# Changing a nanobody against spermidine N1-acetyltransferase

The binder covers a surface of Helicobacter pullorum spermidine N1-acetyltransferase where a helix bearing aromatic and aliphatic side chains lies beside a β-strand. The nanobody's CDR1 and CDR2 loops sit mainly against the helix, while CDR3 runs along the strand.

Target sequence: MPNYCGKGYAYESAKAYLDYLFNHMNARRIYAYVEDYNISSQRLCKKLGMRQEGLFKEFISFINNPDGTPLYENTMQFAILKKEWNKQSQI

Starting nanobody: QLQLVESGGGLVQAGGSMRLSCAASGTSDVGIFGWHRQAPGKQRELVARIIVEYTFYDDSVKGRFTISRDNTKNTVYLQMNSLKVEDTAVYYCAANAESEDYSLNGDYSYWGQGTQVTVSS

Predicted complex (target, then binder):
Amino acid sequence: MPNYCGKGYAYESAKAYLDYLFNHMNARRIYAYVEDYNISSQRLCKKLGMRQEGLFKEFISFINNPDGTPLYENTMQFAILKKEWNKQSQI
Amino acid sequence: QLQLVESGGGLVQAGGSMRLSCAASGTSDVGIFGWHRQAPGKQRELVARIIVEYTFYDDSVKGRFTISRDNTKNTVYLQMNSLKVEDTAVYYCAANAESEDYSLNGDYSYWGQGTQVTVSS
Repeated sequence: MPNYCGKGYAYESAKAYLDYLFNHMNARRIYAYVEDYNISSQRLCKKLGMRQEGLFKEFISFINNPDGTPLYENTMQFAILKKEWNKQSQI
Repeated sequence: QLQLVESGGGLVQAGGSMRLSCAASGTSDVGIFGWHRQAPGKQRELVARIIVEYTFYDDSVKGRFTISRDNTKNTVYLQMNSLKVEDTAVYYCAANAESEDYSLNGDYSYWGQGTQVTVSS
């Protein structure tokens, strides 16, 4: 899964994208799925002001077990509403 | 409801240049475009992304590739200079369209069919 953070531009690019989606598109809600082991993406979500809304156990598989069956991973969901963004984005 | 059509690929000698185009058509505005590539035997990788006026480049192409967009034509370009044999791949255009809900994961809702770029030594 692509890592949206970790390239030196991630926070500023994500912030610009949220501004664009909320203020130029009809976005009401923006969310991110993040692996529960992906600490850097979790930090980016929190830095953007996003809230963890869920942990979905065995939600998705990217690789198989040795016997060919899917290996499922846990997924966190972070989200932010337009109203929350507009309150904080003036910083 | 959104279609992406890549063009501009082909054969080029190492050290040469090539420009790829991706035209978006449909009923939706597009807020983000990305170019990805997949070389034989490798996973698809992000090459460049443009969000409004902000750009991102993979380290392997920084200084050689430039992503740009023509807002009036809903078209994104990838200018590729100083091409290397290692740049040989199928290049895919990707985009997200207008929605009330958006994902930040970089999972694009729409993908083009791809255009082959082959760099010969």

All structures and outcomes here come from computed predictions of the interface, not from measurements. Residues are numbered sequentially along each chain rather than by an antibody scheme. Every change is made to the binder, and each design is compared with the working design, the best one so far.

## Val52→Gly/Tyr54→Glu/Gly106→Leu

Problem: Binder Val52 rests on target Tyr20 and binder Tyr54 on target Ala16, while binder Gly106 has no steady partner. What happens when they become Gly, Glu and Leu?

Solution: The design ranks worse and has no reliable placement. Trading a ring for a charge beside the helix may contribute, but the changes cannot be separated.

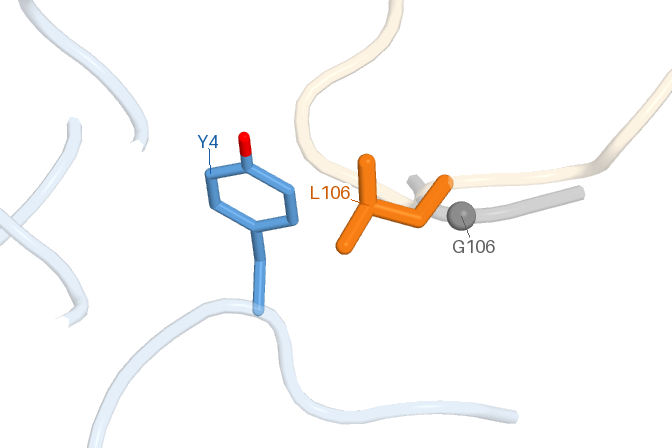
Gly106→Leu near target Tyr4, overlaid on the earlier pose, with the old side chain gray, the new one orange and target residues blue. These views use one predicted model apiece and draw its polar contacts as dashes; the discussion ignores those that don't recur across predictions.

## Tyr54→Arg/Phe56→Ser

Problem: Binder Tyr54 touches target Ala16, and binder Phe56 grazes target Tyr9. How do Arg and Ser compare?

Solution: The modelled interface deteriorates, and the pose becomes uncertain. Losing both rings probably removes useful nonpolar surface from CDR2.

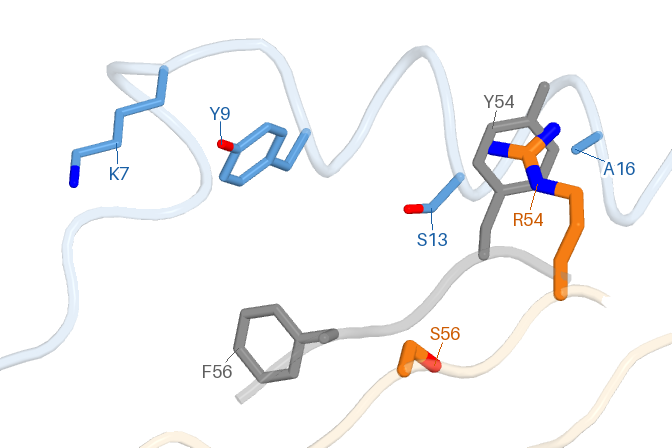
Tyr54→Arg/Phe56→Ser with target Lys7, Tyr9, Ser13 and Ala16.

## Asp29→Ser/Arg49→Tyr/Val52→Leu

Problem: Binder Asp29, Arg49 and Val52 meet target Met25, Tyr4 and Tyr20, respectively. What do Ser, Tyr and Leu do in their places?

Solution: The modelled interaction gets far weaker. No dependable pose remains to explain why, though bulkier shapes in CDR2 may fit poorly.

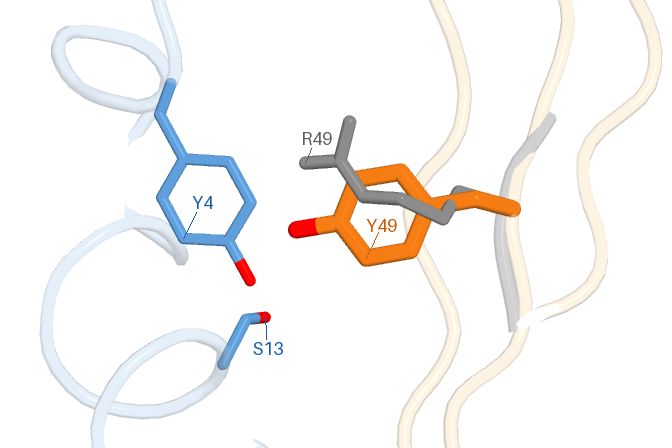
Arg49→Tyr, overlaid on the earlier pose, with target Tyr4 and Ser13.

## Gly31→Val/Glu100→Trp/Tyr102→Gln

Problem: Binder Gly31 skims the helix, and binder Glu100 makes backbone hydrogen bonds with target Arg28 and Arg29. Binder Tyr102 pairs similarly with target Arg29 and Tyr31 and touches Leu21 and Ala27. What follows from Val, Trp and Gln?

Solution: The combination is computed to be very unfavorable, leaving the binder's position unresolved. Polar Gln may lack the packing that holds CDR3 against the strand.

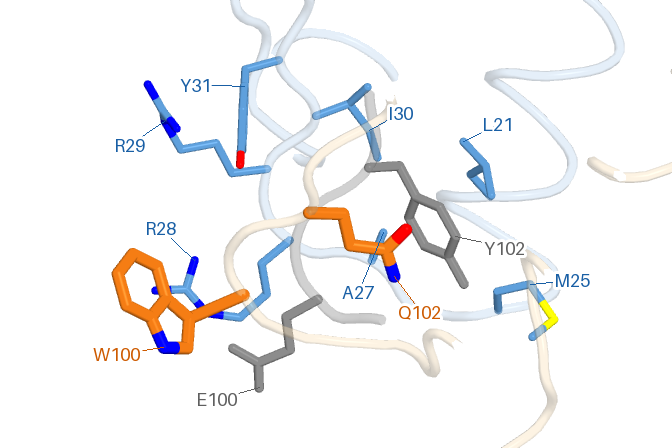
Glu100→Trp/Tyr102→Gln with target Leu21, Met25 and Ala27 through Tyr31.

## Ile51→Val/Val52→Gly

Problem: Binder Ile51 contacts target Tyr4, Ser13 and Tyr17, and binder Val52 contacts target Tyr20. What does shrinking both do?

Solution: The modelled interface improves, and this becomes the working design. Val51 lies against target Tyr17 and Met25, while Gly52 only brushes target Tyr20 and Met25. Smaller residues plausibly let CDR2 settle differently on the helix, although Gly52 also appears in an earlier losing combination.

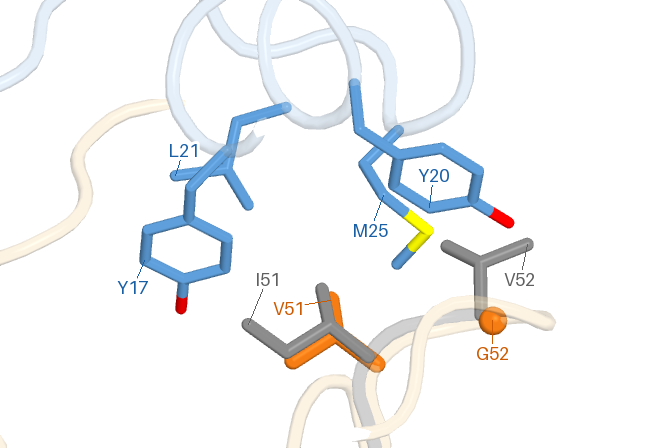
Ile51→Val/Val52→Gly, with the old binder overlaid on the new pose, beside target Tyr17, Tyr20, Leu21 and Met25.

## Arg49→Ala/Tyr54→Met

Problem: Binder Arg49 and Tyr54 now both hydrogen-bond to target Tyr4 and touch target Tyr17, with Tyr54 also reaching target Tyr20. How do Ala and Met fare?

Solution: The design ranks far worse, without a trustworthy pose. Neither replacement can reproduce the old side-chain hydrogen bonding, a likely cost among these tyrosines.

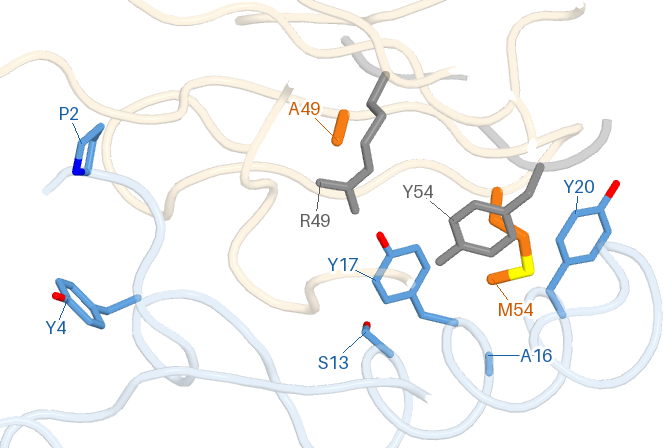
Arg49→Ala/Tyr54→Met with target Tyr4, Tyr17 and Tyr20.

## Gly52→Lys/Ser103→Gly

Problem: Binder Gly52 lightly contacts target Tyr20 and Met25, and binder Ser103 leans on target Tyr31. What comes of Lys and Gly?

Solution: The modelled interface deteriorates sharply, and no clear placement emerges. Lys may crowd the helix, while Gly may loosen the paired stretch of CDR3.

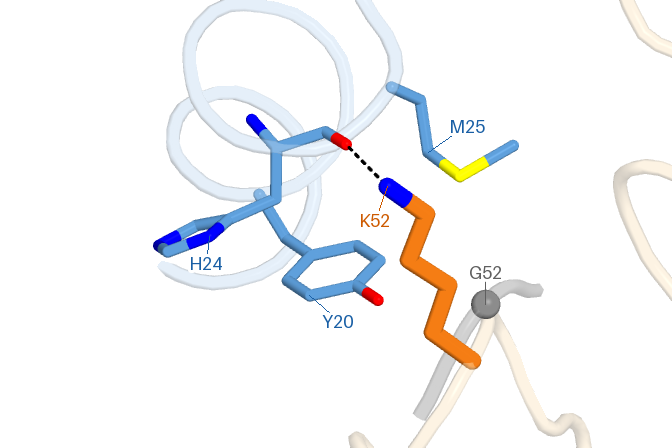
Gly52→Lys with target Tyr20, His24 and Met25.

## Asp101→Glu/Asn105→Thr

Problem: Binder Asp101 forms a salt bridge with target Arg29 and touches target Tyr31. Binder Asn105 hydrogen-bonds to the backbone of target Tyr33. What is the effect of Glu and Thr?

Solution: The ranking is about the same, so the working design stays. Glu101 preserves the salt bridge, and Thr105 touches target Cys5 instead. A new backbone hydrogen bond from binder Ser103 to target Tyr17 may offset binder Leu104 losing target Leu18 and Met50.

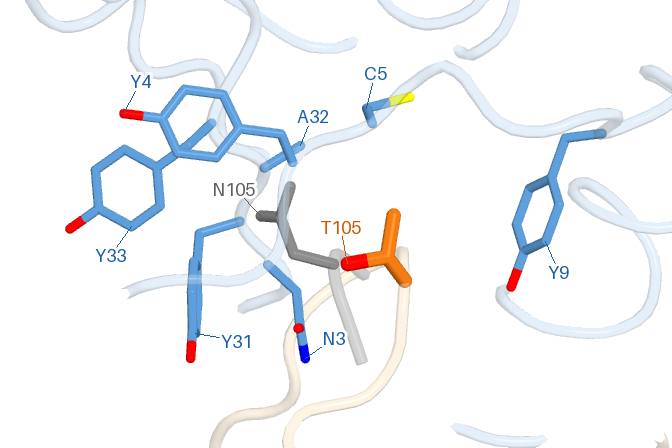
Asn105→Thr with target Cys5, Ala32 and Tyr33.

## Phe56→Asn/Tyr102→Phe/Ser103→Gly

Problem: Binder Phe56 rests on target Tyr9, binder Tyr102 on target Leu21 and Ala27, and binder Ser103 on target Tyr31. How does a design with Asn, Phe and Gly rank?

Solution: It ranks worse. Phe102 keeps the backbone pairing but loses target Ala27, Asn56 has no steady partner, and Gly103 scarcely reaches target Tyr31. Several small packing losses probably add up.

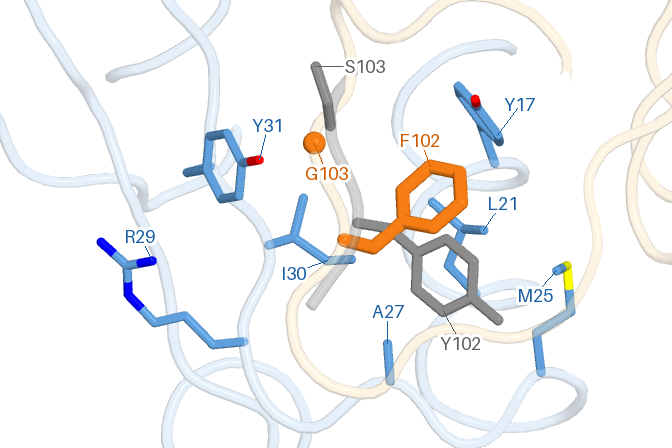
Tyr102→Phe/Ser103→Gly with target Leu21, Ala27, Arg29 and Tyr31.

## Gly31→Tyr/Val51→Leu/Tyr102→Gly

Problem: Binder Gly31 grazes target Met25, binder Val51 meets target Tyr17 and Met25, and binder Tyr102 spans helix and strand. What happens with Tyr, Leu and Gly?

Solution: A far weaker modelled interaction results, with no settled pose. Removing the ring at 102 likely leaves a gap, though added bulk at the other positions could also interfere.

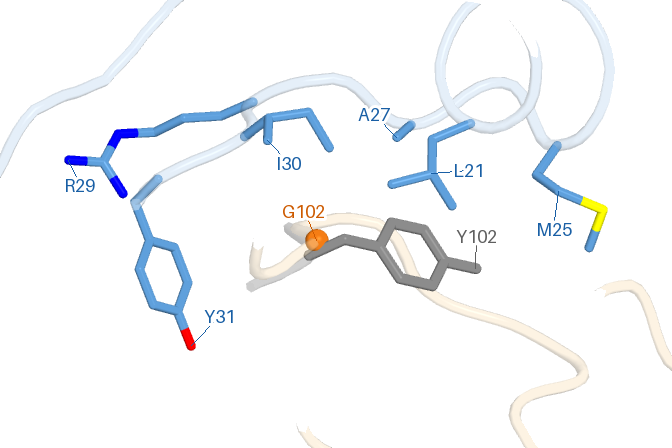
Tyr102→Gly with target Leu21, Met25, Ala27 and Tyr31.

## Val51→Phe/Leu104→Ile

Problem: Binder Val51 touches target Tyr17 and Met25, while binder Leu104 nestles among target Tyr17, Leu18, Ile30, Ala32 and Met50. How do Phe and Ile compare?

Solution: The pair is computed to be unfavorable. Phe51 contacts target Ala16, Tyr17 and Tyr20, and CDR1 gains contacts. Ile104 gains target Tyr4 but loses Ile30 and Met50, suggesting that shape matters as well as hydrophobicity.

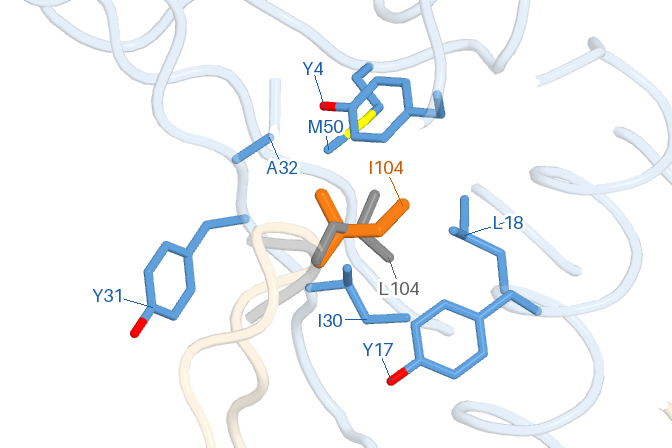
Leu104→Ile with target Tyr4, Leu18, Ile30, Ala32 and Met50.

## Asp101→Ile/Tyr102→Phe/Asn105→Asp

Problem: Binder Asp101 pairs its charge with target Arg29, binder Tyr102 touches target Leu21 and Ala27, and binder Asn105 bonds to target Tyr33. What do Ile, Phe and Asp bring?

Solution: The design ranks far worse and cannot be placed reliably. An earlier design with Phe102 keeps its pose, so suspicion falls on losing polarity at 101 or adding charge at 105.

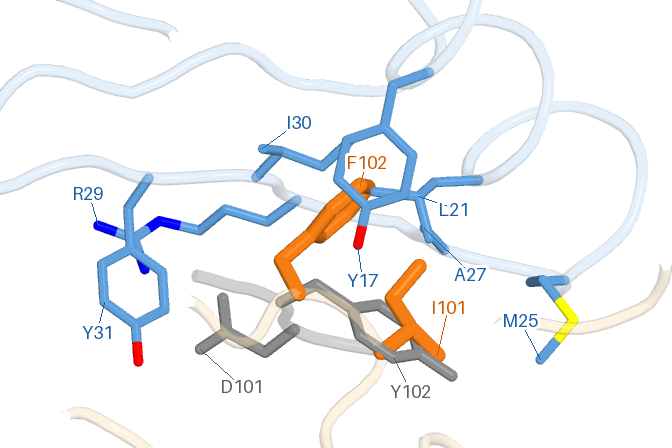
Asp101→Ile/Tyr102→Phe, overlaid on the earlier pose, with target Leu21, Arg29 and Tyr31.

## Arg49→Ile/Ser103→Leu

Problem: Binder Arg49 engages target Tyr4 and Tyr17, and binder Ser103 lies on target Tyr31. What if both become aliphatic?

Solution: The modelled interaction gets weaker. Ile49 makes no lasting contact, and the hydrogen bond to target Tyr4 is gone. Leu103 reaches target Tyr31 and Ala32 but may displace binder Leu104, which loses target Ala32 and Met50.

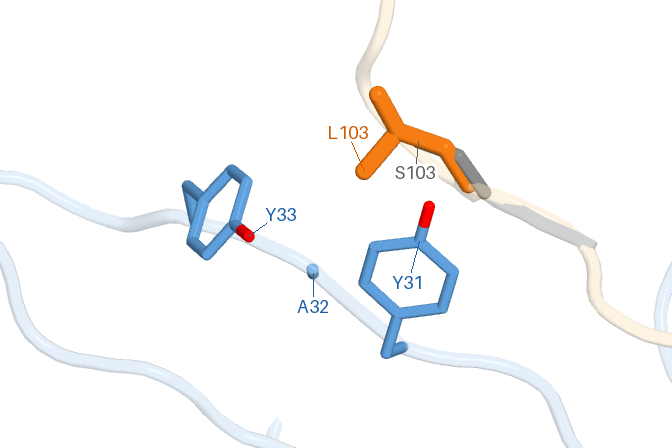
Ser103→Leu with target Tyr31, Ala32 and Tyr33.

## Glu100→Asp/Asp101→Thr

Problem: Binder Glu100 and Asp101 form salt bridges with target Arg28 and Arg29, respectively. How do a shorter acid and a neutral Thr fare?

Solution: The design ranks better, and both changes carry forward. Asp100 keeps its backbone bonds and salt bridge and now also presses against target Arg28. Thr101 gives up its salt bridge but hydrogen-bonds to target Arg28, still touching Arg29 and Tyr31. Closer engagement of target Arg28 plausibly outweighs the lost charge pair.

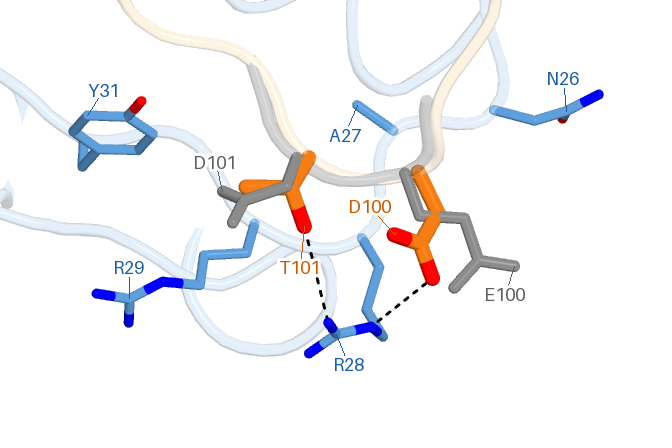
Glu100→Asp/Asp101→Thr with target Arg28, Arg29 and Tyr31.

## Ser99→Thr/Thr101→Asp/Asn105→Phe

Problem: Binder Ser99 has no steady partner, while binder Thr101 and Asn105 hydrogen-bond to target Arg28 and Tyr33. What results from Thr, Asp and Phe?

Solution: The modelled interface deteriorates, and the pose shifts. Asp101 bridges target Arg28 and Arg29, and Phe105 reaches a patch including target Ala32, Leu44 and Cys45. Binder Asp100, however, loses its hold on target Arg28, perhaps because the adjacent acids compete for it.

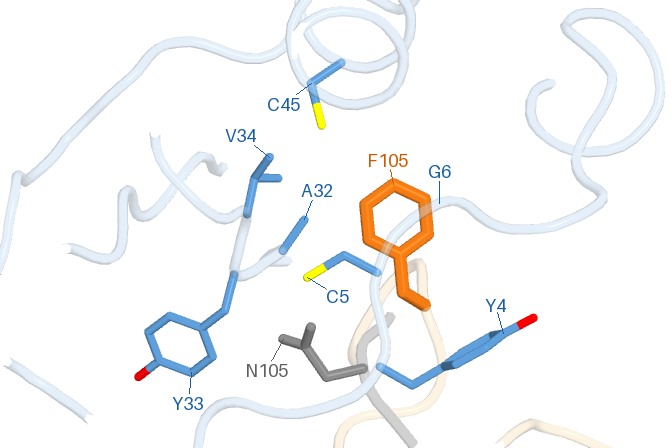
Asn105→Phe with target Gly6, Ala32, Tyr33 and Cys45.

## Gly52→Ile/Leu104→Phe

Problem: Binder Gly52 skims target Tyr20 and Met25, and binder Leu104 occupies the hollow around target Leu18, Ile30 and Met50. What does enlarging both do?

Solution: The design ranks worse. Ile52 rests on target Tyr20, while Phe104 gains target Ala14 and Leu48 but loses Tyr17, Ile30 and Met50. The ring may suit the hollow less well, or CDR2 may need glycine's flexibility.

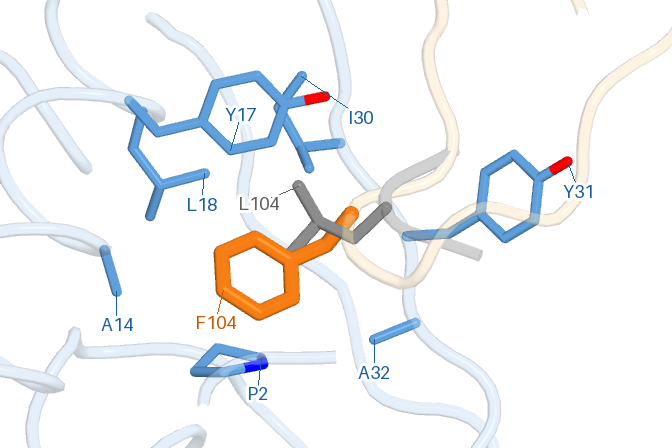
Leu104→Phe with target Ala14, Tyr17, Leu18 and Ile30.

## Glu53→Asp/Asn105→Phe/Tyr108→Phe

Problem: Binder Glu53 makes a backbone hydrogen bond to target Tyr20, binder Asn105 bonds to target Tyr33, and binder Tyr108 lacks steady contact. How do Asp and two Phe residues compare?

Solution: The modelled interaction gets stronger, making this the working design. Asp53 keeps the bond, and Phe108 stays unengaged. Phe105 lies against target Ala32, Leu44 and Cys45, and binder Val51 gains target Leu21, though binder Leu104 loses target Tyr17. Covering the nonpolar patch probably helps now that the hold on target Arg28 survives.

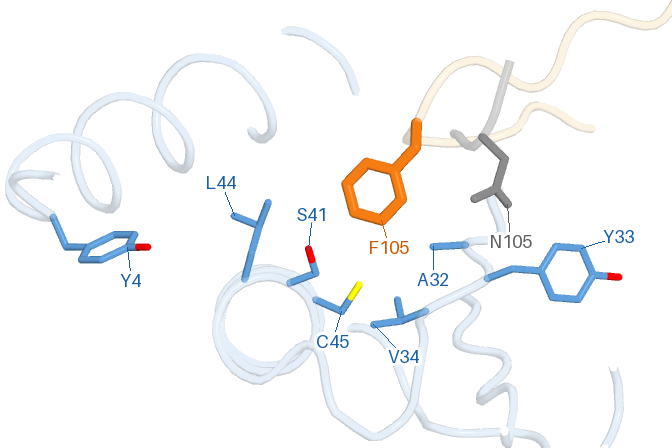
Asn105→Phe with target Ala32, Val34, Ser41, Leu44 and Cys45.

## Phe105→Asn/Asp107→Gly

Problem: Binder Phe105 covers target Ala32, Leu44 and Cys45, and binder Asp107 brushes target Tyr31. What happens with Asn and Gly?

Solution: The pair is computed to be unfavorable. Asn105 bonds to the backbones of target Tyr4 and Tyr33 but leaves Leu44 and Cys45, and Gly107 has no stable contact. The hydrogen bonds apparently do not repay the lost packing, although Gly107 may contribute.

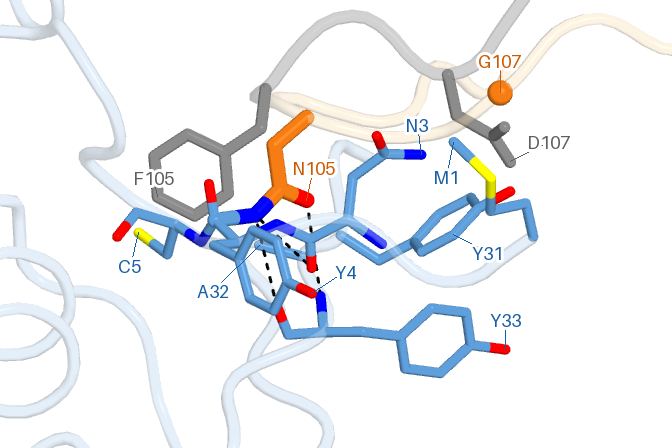
Phe105→Asn/Asp107→Gly with target Tyr4, Cys5, Tyr31 and Tyr33.

## Phe56→Asp/Asp107→Gln/Ser109→Asp

Problem: Binder Phe56 and Ser109 have no steady partners at this stage, and binder Asp107 only grazes target Tyr31. What follows from Asp at 56 and 109 and Gln at 107?

Solution: The modelled interface improves, and all three changes are kept. Gln107 lies against target Tyr33 and hydrogen-bonds to its backbone, while binder Tyr54 loses a bond to target Ser13. Neither new Asp makes steady contact, so the longer, hydrogen-donating Gln is the likeliest contributor.

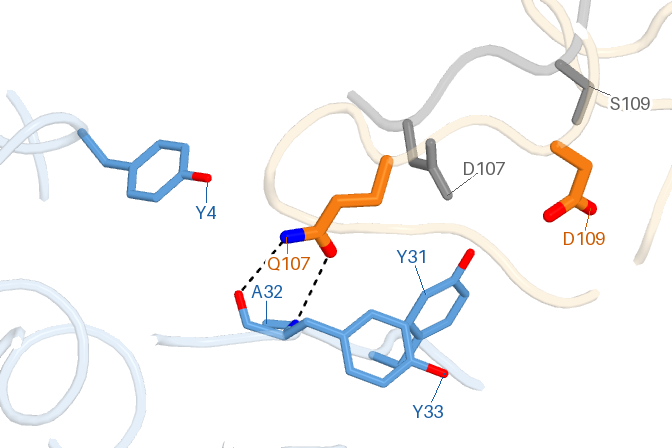
Asp107→Gln/Ser109→Asp with target Tyr4, Tyr31, Ala32 and Tyr33.

## What this target wants from a binder

The best design overall carries Ile51→Val/Val52→Gly/Glu53→Asp/Phe56→Asp/Glu100→Asp/Asp101→Thr/Asn105→Phe/Asp107→Gln/Tyr108→Phe/Ser109→Asp. It ranks far better than the start, and its interface is predicted with confidence.

Final nanobody: QLQLVESGGGLVQAGGSMRLSCAASGTSDVGIFGWHRQAPGKQRELVARIVGDYTDYDDSVKGRFTISRDNTKNTVYLQMNSLKVEDTAVYYCAANAESDTYSLFGQFDYWGQGTQVTVSS

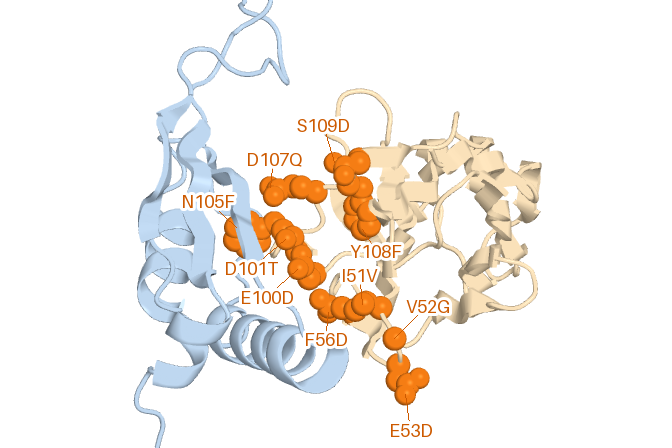
The final complex, with the target pale blue, the binder pale orange and side chains that differ from the start as orange spheres.

The predictions favor a CDR3 whose backbone at positions 100, 102 and 104 pairs with target Arg28, Arg29 and Tyr31. At one end, a short acid at binder 100 and a neutral hydroxyl at 101 engage target Arg28. In the middle, the preferred binder residues are Tyr102 against target Leu21, Met25 and Ala27, a small Ser103, and Leu104 beside target Ala32. At the other end, binder Phe105 covers the patch around target Leu44 and Cys45, and binder Gln107 supplies the hydrogen bond to target Tyr33 that Asn105 makes in the starting design.

Against the helix, the predictions favor small binder residues, Val51 and Gly52, flanked by Arg49 and Tyr54, which both meet target Tyr17.

They disfavor designs that replace binder Arg49, Tyr54 or Tyr102, enlarge 51 or 52, put Gly or Leu at 103, reshape Leu104, or pull Asp100 away from target Arg28. Because every design combines changes, these preferences for individual positions remain inferences.